# Mutational study of a minibinder against a Toprim domain protein

The target is a Toprim domain protein from Bacillales.

Target sequence: MQKVIIVEGKTDQRRLEEVLAEPVTFLLTHGTLGEEELLRRLLPYEREDVYIFVDADEPGNRLRRLLGRWFPRAKHLYTRKIYREIAHTPLAYLARVLDEAHFAVREEWLLAWERKVNGKERGRRRRRGRNRHFDEEEGSEGRGT

Starting binder sequence: MRELLEILRSARDPDEGRRRYLEALPRAPGISEEDRAFYRQVVRNAPSLEQQIDFMEQMIAEQ

Predicted starting complex, target first:
């Protein structure tokens, strides 16, 4: 079972590839003419480990809902609303998101995130997020990812 | 929608938070049936409650 990330465009793919330390199959939604064509393109991957990572805006959320109907077991990844797009999201933040979803990520970006968390004095919130990693471990054995 | 977000923010245990969210979701006002199905799916597959909190903040902002 391979890991598959559905993103909107090539710039999103390139941004994530700067952070990822393992092979990932990317499926792009950009350039499809409609829902039927999109489904036909994506359906061959329905049994793979699917992640939906689209923009944090209204069109992205509509797309996410559609994709969620087709892939009821998919995991949903989010950038923050202030960044809107993956392509404009800090690499260190993407590293944390991908690490929490159990992707292998380049160590320099995880280290950069840890420095950012310490420097912002929001460690308690980020410690809860790191405890979320332990919590995900408690729950992830049940999810089979 | 605000009630669902508060359940997630107040949870001390991710499994409890997910369970309470799922219990409250069918009766939460202002959510279409289509969105209820989507919210249920998202929380069940969420890698963390933090991701679900971000999701809910995004959905609330769309209103």
């Amino acid at each position: 079972m391979q890991k598959v990330i559905i993103v909107e465009g090539k710039t999103d793919q390139r941004r994530l590839e700067e952070v990822l330390a393992e092979p990932v199959t990317f499926l792009l939604t950009h350039g499809t003419l409609g829902e039927e064509e999109l489904l036909r393109r994506l359906l061959p991957y329905e049994r793979e480990d699917v992640y939906i990572f689209v923009d944090a805006d209204e069109p992205g959320n509509r797309l996410r809902r559609l994709l969620g109907r087709w892939f009821p077991r998919a995991k949903h990844l989010y950038t923050r609303k202030i960044y809107r797009e993956i392509a404009h999201t800090p690499l260190a933040y993407l590293a944390r998101v991908l690490d929490e979803a159990h992707f292998a990520v380049r160590e320099e970006w995880l280290l950069a995130w840890e420095r950012k968390v310490n420097g912002k004095e929001r460690g308690r919130r980020r410690r809860r997020g790191r405890n979320r990693h332990f919590d995900e471990e408690e729950g992830s054995e049940g999810r089979g990812t | 929608m605000r009630e669902l977000l508060e359940i997630l923010r107040s949870a001390r245990d991710p499994d409890e938070g997910r369970r309470r969210y799922l219990e409250a979701l069918p009766r939460a006002p202002g959510i279409s049936e289509e969105d209820r199905a989507f919210y249920r799916q998202v929380v069940r597959n969420a890698p963390s409650l933090e991701q679900q909190i971000d999701f809910m903040e995004q959905m609330i902002a769309e209103q």

All structures and binding outcomes described here are computed predictions rather than measurements.

## 1. Binder position 38

The first candidate mutates phenylalanine 38 to tyrosine in helix 3 of the starting binder, which serves as the current lead. Phe38 rests against the target's Arg64, Arg65 and His76. In prediction, the variant looks like a worse binder than the lead. No reliable complex emerges, perhaps because the added hydroxyl fits poorly against these side chains.

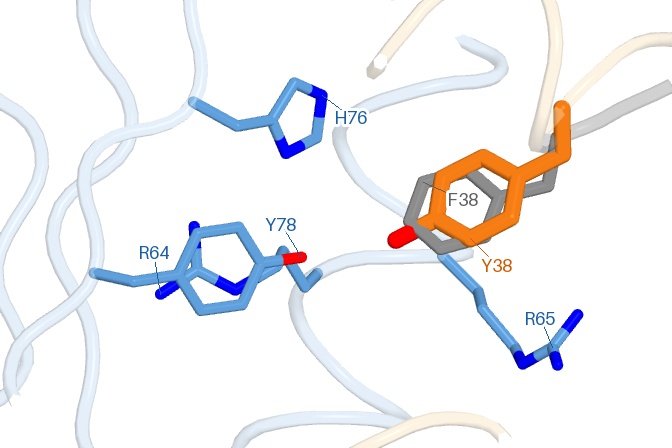
Phenylalanine 38 to tyrosine, with the old side chain gray, the new one orange and the target's Arg64, Arg65, His76 and Tyr78 blue. These views use one predicted model apiece and draw its polar contacts as dashes; the description keeps to bonds found in a majority of the models.

## 2. Binder positions 46, 49 and 55

This candidate combines alanine 46 to glycine, leucine 49 to tryptophan and phenylalanine 55 to arginine. Only Phe55, in helix 4, has a steady partner, the target's Tyr78. Predicted affinity goes down, and the binding pose is uncertain. Lost aromatic packing is a possible cause, inseparable here from the other changes.

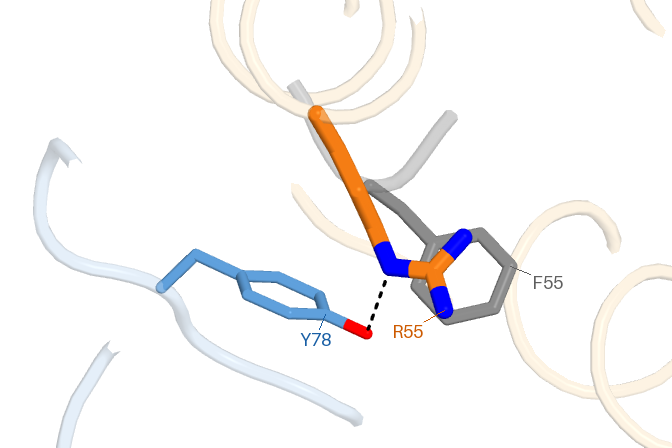
Phenylalanine 55 to arginine beside the target's Tyr78.

## 3. Binder position 8

Leucine 8 to aspartate alters a helix 1 residue without lasting target contact. The model suggests that this probably makes no difference to binding. Asp8 also stays off the interface, which may explain the tolerance, although the binder's Gln58 loses contact with the target's Asn61.

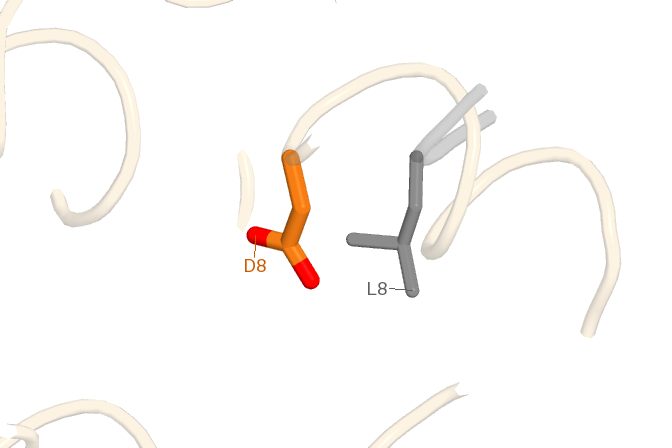
Leucine 8 to aspartate, with no target residue near enough to draw.

## 4. Binder position 14

Proline 14 to leucine changes a helix 2 residue that likewise has no consistent partner. The modelled variant looks like neither a better nor a worse binder than the current lead. Leu14 finds no partner either, and small packing shifts around the binder's Gln51 and Gln58 appear inconsequential.

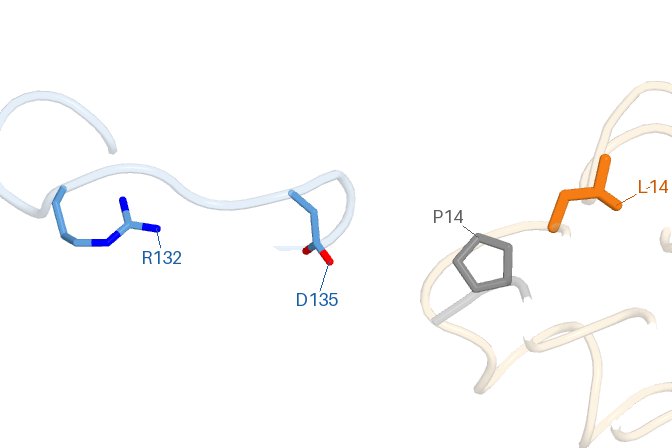
Proline 14 to leucine, with the target's Arg132 and Asp135.

## 5. Binder positions 18, 38 and 47

Arginine 18 to methionine accompanies phenylalanine 38 to tryptophan and proline 47 to leucine. Arg18 lacks steady contacts, Phe38 lies against the target's Arg64, Arg65 and His76, and the loop residue Pro47 grazes its His76, Leu77 and Glu100. Predicted affinity falls sharply, with no dependable pose. Tryptophan may be too bulky, but its effect is not isolated.

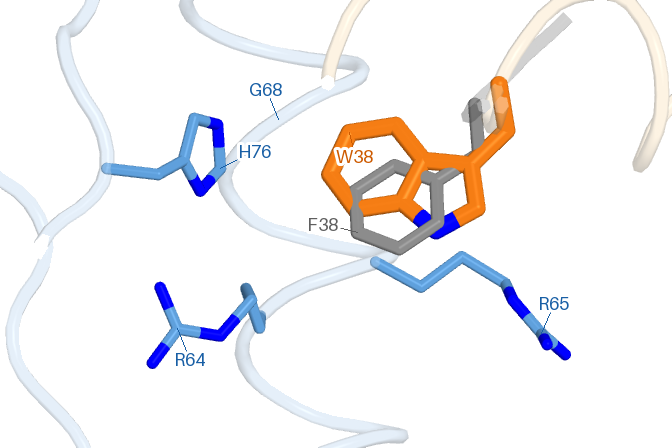
Phenylalanine 38 to tryptophan among the target's Arg64, Arg65, Gly68 and His76.

## 6. Binder position 41

Glutamine 41 to leucine replaces a helix 3 residue that hydrogen-bonds to the backbone of the target's Gly68 and lies against Gly68 and Pro72. By the calculation, the mutation probably impairs binding. The complex is unresolved, but leucine's side chain cannot hydrogen-bond, so this stretch of backbone plausibly needs a polar partner.

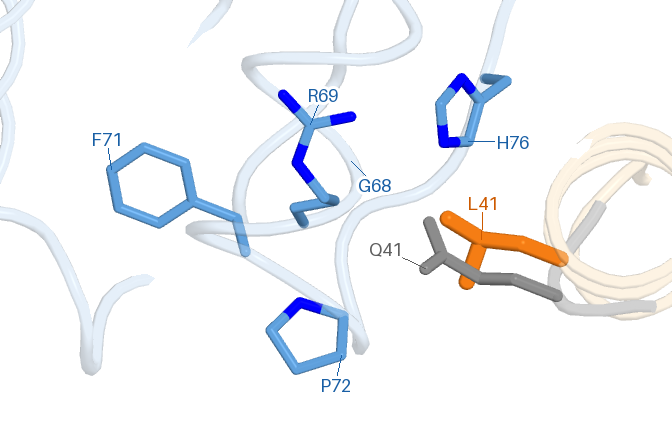
Glutamine 41 to leucine near the target's Gly68, Pro72 and His76.

## 7. Binder position 38

Phenylalanine 38 to leucine removes the ring adjoining the target's Arg64, Arg65 and His76. The variant is predicted to be a worse binder than the current lead, and its placement is unreliable. In this sequence background, the smaller side chain may provide too little packing.

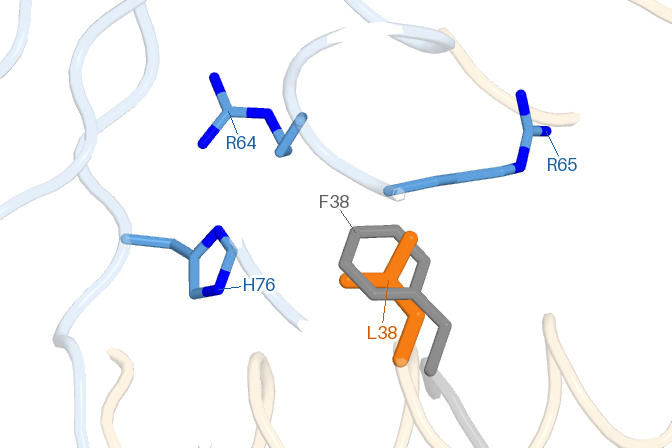
Phenylalanine 38 to leucine beside the target's Arg64, Arg65 and His76.

## 8. Binder position 54

Aspartate 54 to alanine shortens a helix 4 residue that only brushes the target's Tyr93. Predicted affinity rises greatly, and this candidate becomes the current lead. Ala54 lightly touches the target's Tyr78 and Tyr93, while the binder's Pro47 and Ser48 settle against Leu77 and Glu100, respectively. Alanine favors helices and spares a charge from losing water near aromatic rings, either of which could help seat the binder.

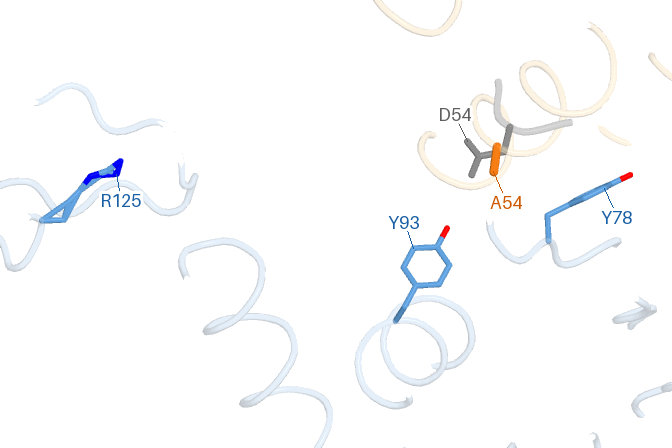
Aspartate 54 to alanine near the target's Tyr78 and Tyr93.

## 9. Binder position 38

Phenylalanine 38 to tyrosine is now tested alongside Ala54, with Phe38 still contacting the target's Arg64, Arg65 and His76. According to the model, it probably impairs binding severely. Again no trustworthy pose appears, suggesting that the hydroxyl is unwelcome in both backgrounds.

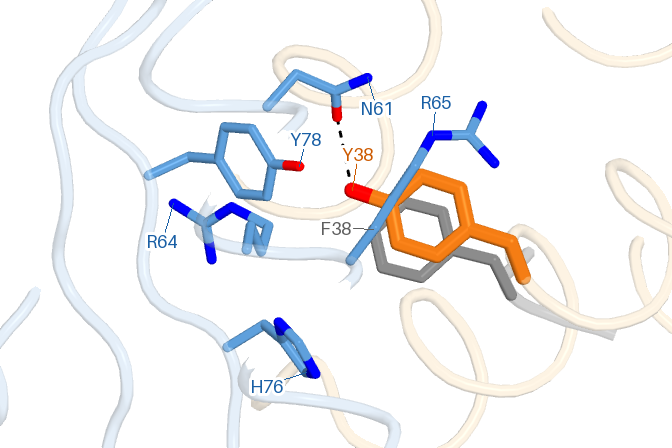
Phenylalanine 38 to tyrosine among the target's Asn61, Arg64, Arg65, His76 and Tyr78.

## 10. Binder positions 47, 51 and 62

The mutations are proline 47 to tyrosine, glutamine 51 to glutamate and glutamate 62 to arginine. Pro47 contacts the target's Leu77 and Ala101. In helix 4, Gln51 hydrogen-bonds to the target's Tyr78 backbone and touches Val97, while Glu62 hydrogen-bonds to its Asn61. Computationally, this looks like a far worse binder than the current lead, with no settled pose. Loop crowding or altered charges could be responsible.

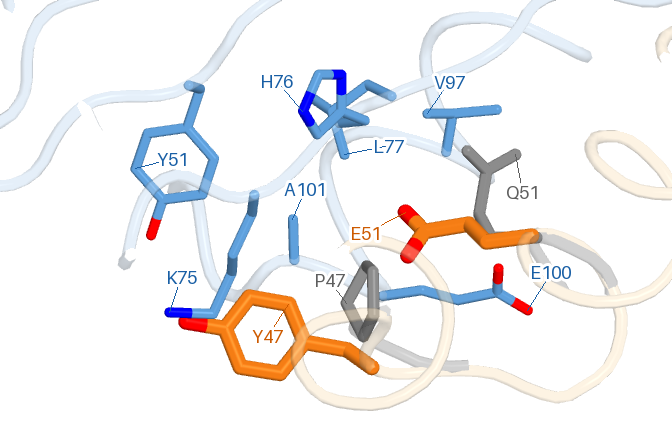
Glutamine 51 to glutamate and proline 47 to tyrosine, overlaid on the earlier pose near the target's Leu77, Val97 and Ala101.

## 11. Binder position 58

Glutamine 58 to asparagine shortens a helix 4 side chain resting on the target's Ala56. Predicted affinity goes up, and the mutation is carried forward. Asn58 keeps that contact, reaches the target's Tyr78 and hydrogen-bonds to its Thr79 backbone, while the binder's Glu50 gains packing against Tyr93 and Arg96. The shorter amide seems better placed to meet the backbone.

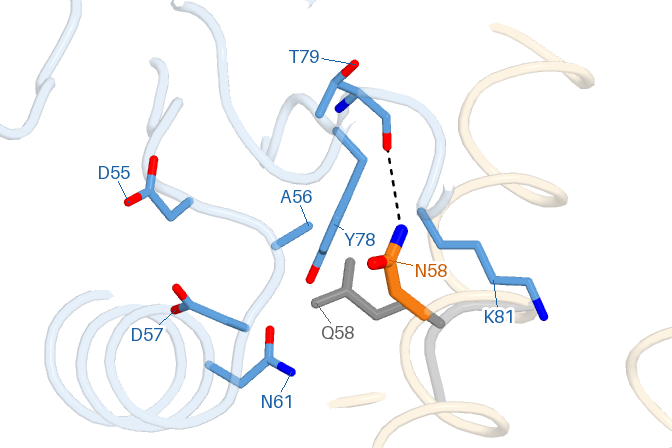
Glutamine 58 to asparagine near the target's Ala56, Tyr78 and Thr79.

## 12. Binder position 50

Glutamate 50 to proline replaces a residue early in helix 4 that hydrogen-bonds to the target's Tyr93 and lies along Tyr93 and Arg96. In the model, it probably leaves binding unchanged, so the lead stands. Pro50 touches the target's Glu100 instead. Helices often tolerate proline in their first turn, and the glutamate's contacts appear replaceable.

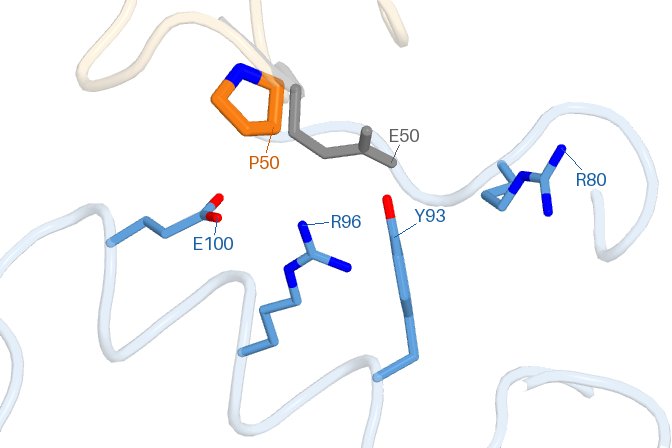
Glutamate 50 to proline near the target's Tyr93, Arg96 and Glu100.

## 13. Binder position 35

Aspartate 35 to methionine changes a helix 3 residue that forms a salt bridge with the target's Arg65. The variant is expected to be a much worse binder than the current lead. Met35 still touches Arg65 but cannot pair with its charge, the likely source of the loss. The binder's Glu50 also releases the target's Tyr93 and Arg96.

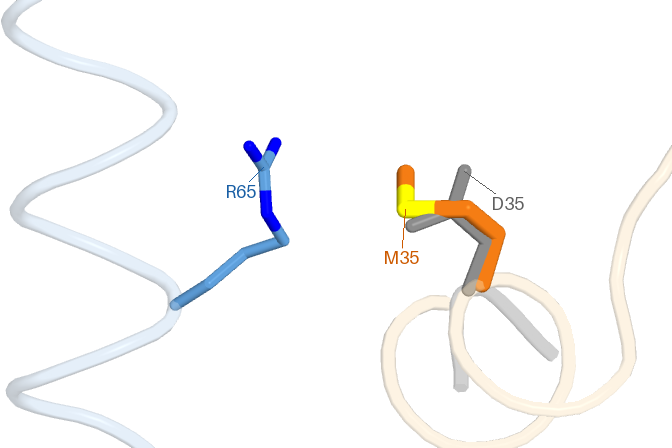
Aspartate 35 to methionine beside the target's Arg65.

## 14. Binder position 41

Glutamine 41 to lysine revisits the contact with the target's Gly68 and Pro72. Predicted affinity declines. Lys41 preserves the backbone hydrogen bond and the Pro72 contact but no longer packs against Gly68. A hydrogen-bond donor alone seems insufficient, and positive charge may be unfavorable on this arginine-rich surface.

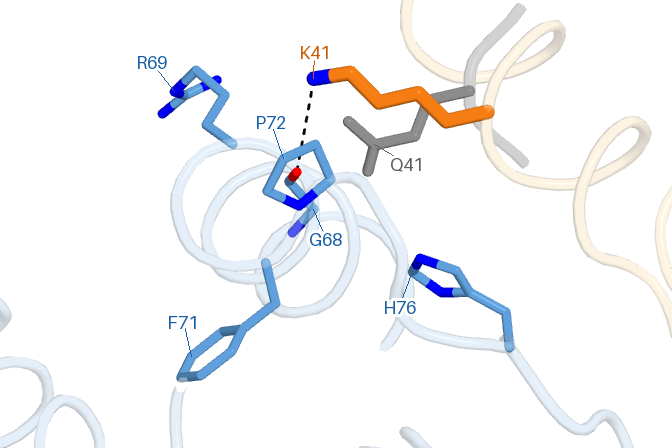
Glutamine 41 to lysine near the target's Gly68, Arg69 and Pro72.

## 15. Binder positions 41, 48 and 55

This candidate joins glutamine 41 to aspartate, serine 48 to asparagine and phenylalanine 55 to tyrosine. The original residues hydrogen-bond to the target's Gly68 backbone, hydrogen-bond to its Glu100 and lean on its Tyr78, respectively. The prediction is that together the mutations probably weaken binding greatly. No clear pose results. Aspartate cannot donate glutamine's hydrogen bond, though all three changes may contribute.

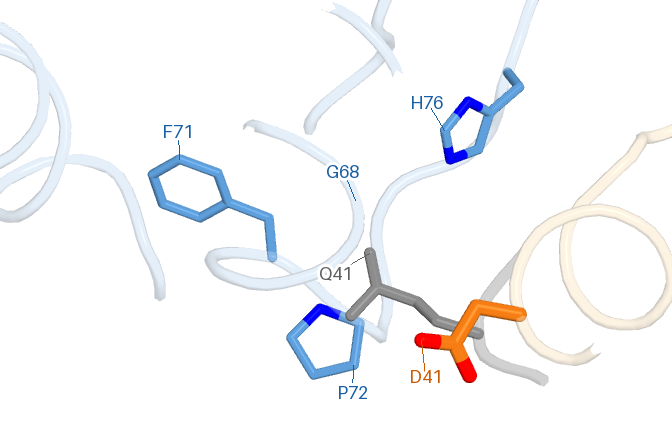
Glutamine 41 to aspartate near the target's Gly68, Phe71, Pro72 and His76.

## 16. Binder positions 35, 50 and 51

Aspartate 35 to asparagine is combined with glutamate 50 to aspartate and glutamine 51 to alanine. Asp35 pairs with the target's Arg65, Glu50 meets its Tyr93 and Arg96, and Gln51 contacts its Leu77 and hydrogen-bonds to the Tyr78 backbone. As modelled, the variant looks far worse than the current lead.

Asn35 retains only a hydrogen bond to Arg65, and Ala51 loses the backbone bond. Asp50 forms a salt bridge with the target's Arg96 but approaches its similarly charged Glu100. Any of these changes may share the blame.

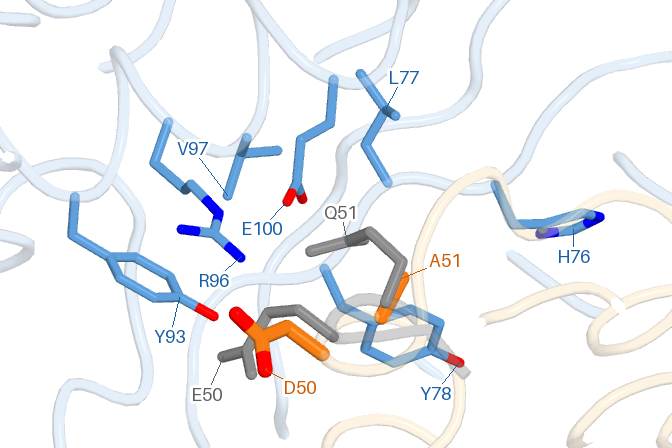
Glutamate 50 to aspartate and glutamine 51 to alanine near the target's Tyr78, Tyr93, Arg96 and Glu100.

## 17. Binder positions 42, 50 and 58

Here the mutations are valine 42 to isoleucine, glutamate 50 to arginine and asparagine 58 to serine. Val42, in helix 3, touches the target's His76, Glu50 its Tyr93 and Arg96, and Asn58 its Ala56, Tyr78 and Thr79 backbone. Predicted affinity goes down. Ile42 keeps its contact, Arg50 pairs with the target's Glu100 but crowds its positive Arg96, and Ser58 trades the Thr79 hydrogen bond for one to Asn61. Either repulsion or the lost backbone bond could explain the decline.

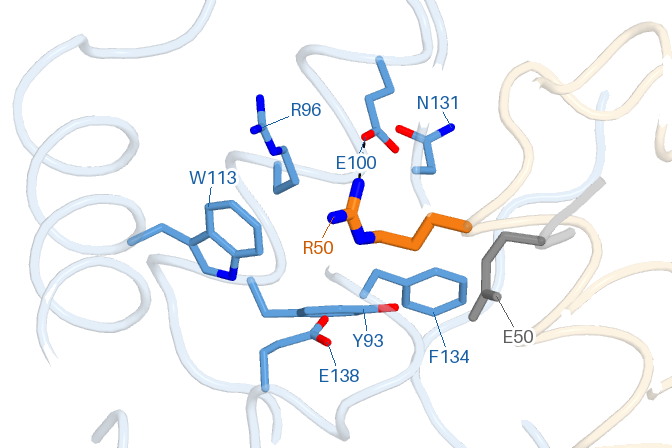
Glutamate 50 to arginine near the target's Tyr93, Arg96, Glu100 and Trp113.

## 18. Binder position 59

Methionine 59 to glutamine alters a helix 4 residue that skims the target's Asn61, Arg65 and Tyr78. The calculation indicates that it probably has no effect on binding, and it is not retained. Gln59 remains marginal, brushing Asn61 and Tyr78, which may explain why polarity matters little here.

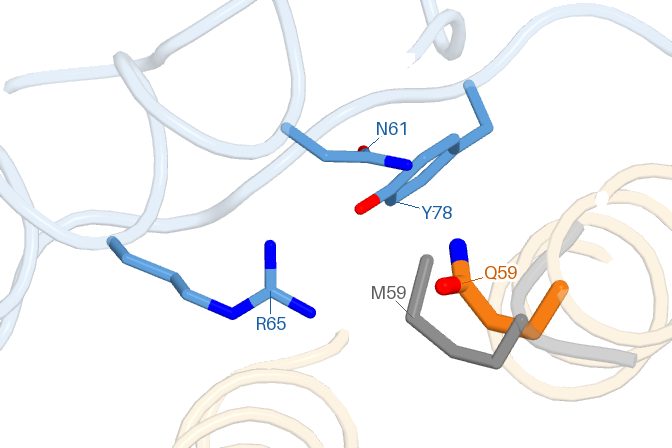
Methionine 59 to glutamine near the target's Asn61, Arg65 and Tyr78.

## 19. Binder positions 10, 38 and 62

This candidate carries serine 10 to alanine, phenylalanine 38 to leucine and glutamate 62 to methionine. Ser10, in helix 1, has no steady partner. Phe38 contacts the target's Arg64, Arg65 and His76, while Glu62 touches its Asn61 and pairs with Arg65. The modelled variant looks like a better binder than the current lead, and all three mutations are kept.

Ala10 remains off the interface, Leu38 retains the arginine contacts, and Met62 spreads across the target's Asp57, Glu58 and Asn61, where a neutral side chain may suit the acidic neighbors. The binder's Glu34 switches from the target's Arg69 to Arg65, and Gln41 gains backbone bonds to its Phe71 and Pro72. No single mutation can be credited, especially as Leu38 alone lowers predicted affinity in the starting binder.

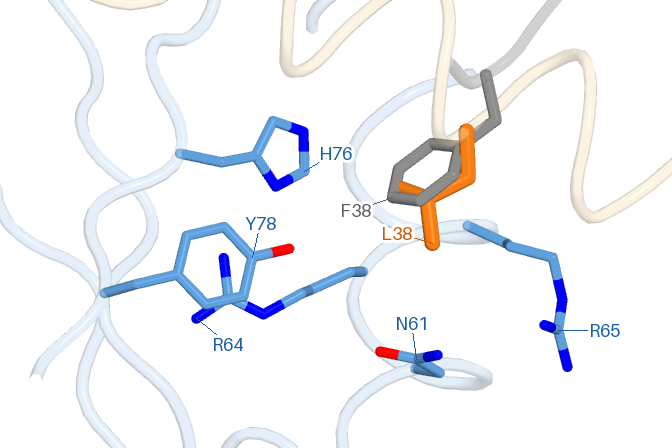
Phenylalanine 38 to leucine near the target's Arg64, Arg65 and His76.

## What the predictions favor

The best design is candidate 19, which carries Ala10, Leu38, Ala54, Asn58 and Met62. It has a confidently modelled interface and is predicted to bind far better than the starting binder.

Final binder sequence: MRELLEILRAARDPDEGRRRYLEALPRAPGISEEDRALYRQVVRNAPSLEQQIAFMENMIAMQ

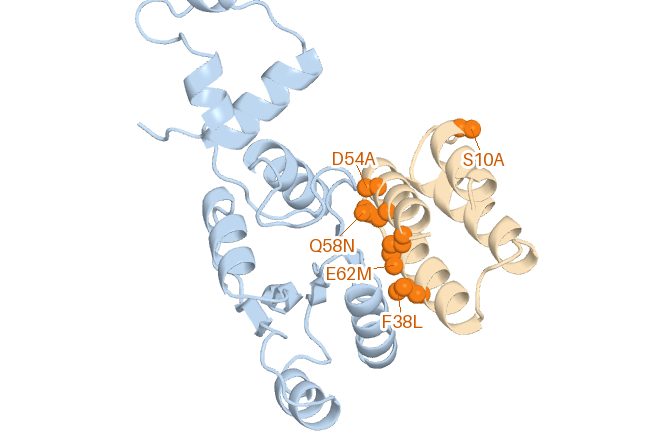
The final complex, with the target pale blue, the binder pale orange and side chains differing from the start as orange spheres.

On binder helix 3, the predictions favor a negative charge at position 35 facing the target's Arg65, and glutamine at 41 bonding to its backbone around Gly68 to Pro72. Position 38 suits a hydrocarbon side chain against the target's Arg64 and Arg65: phenylalanine, or leucine in the final background.

On helix 4, they favor alanine over aspartate at 54 and asparagine at 58, which reaches the target's Thr79 backbone. The binder's Pro47, Gln51 and Phe55 cover the target's Leu77 and Tyr78 and seem worth preserving, although they change only in combined mutations. Support for Met62 is similarly indirect, while positions 8, 14, 50 and 59 tolerate the single substitutions tested.

The predictions argue against removing the charge at 35, replacing Gln41 with leucine or lysine, and placing tyrosine, or possibly anything bulkier, at 38.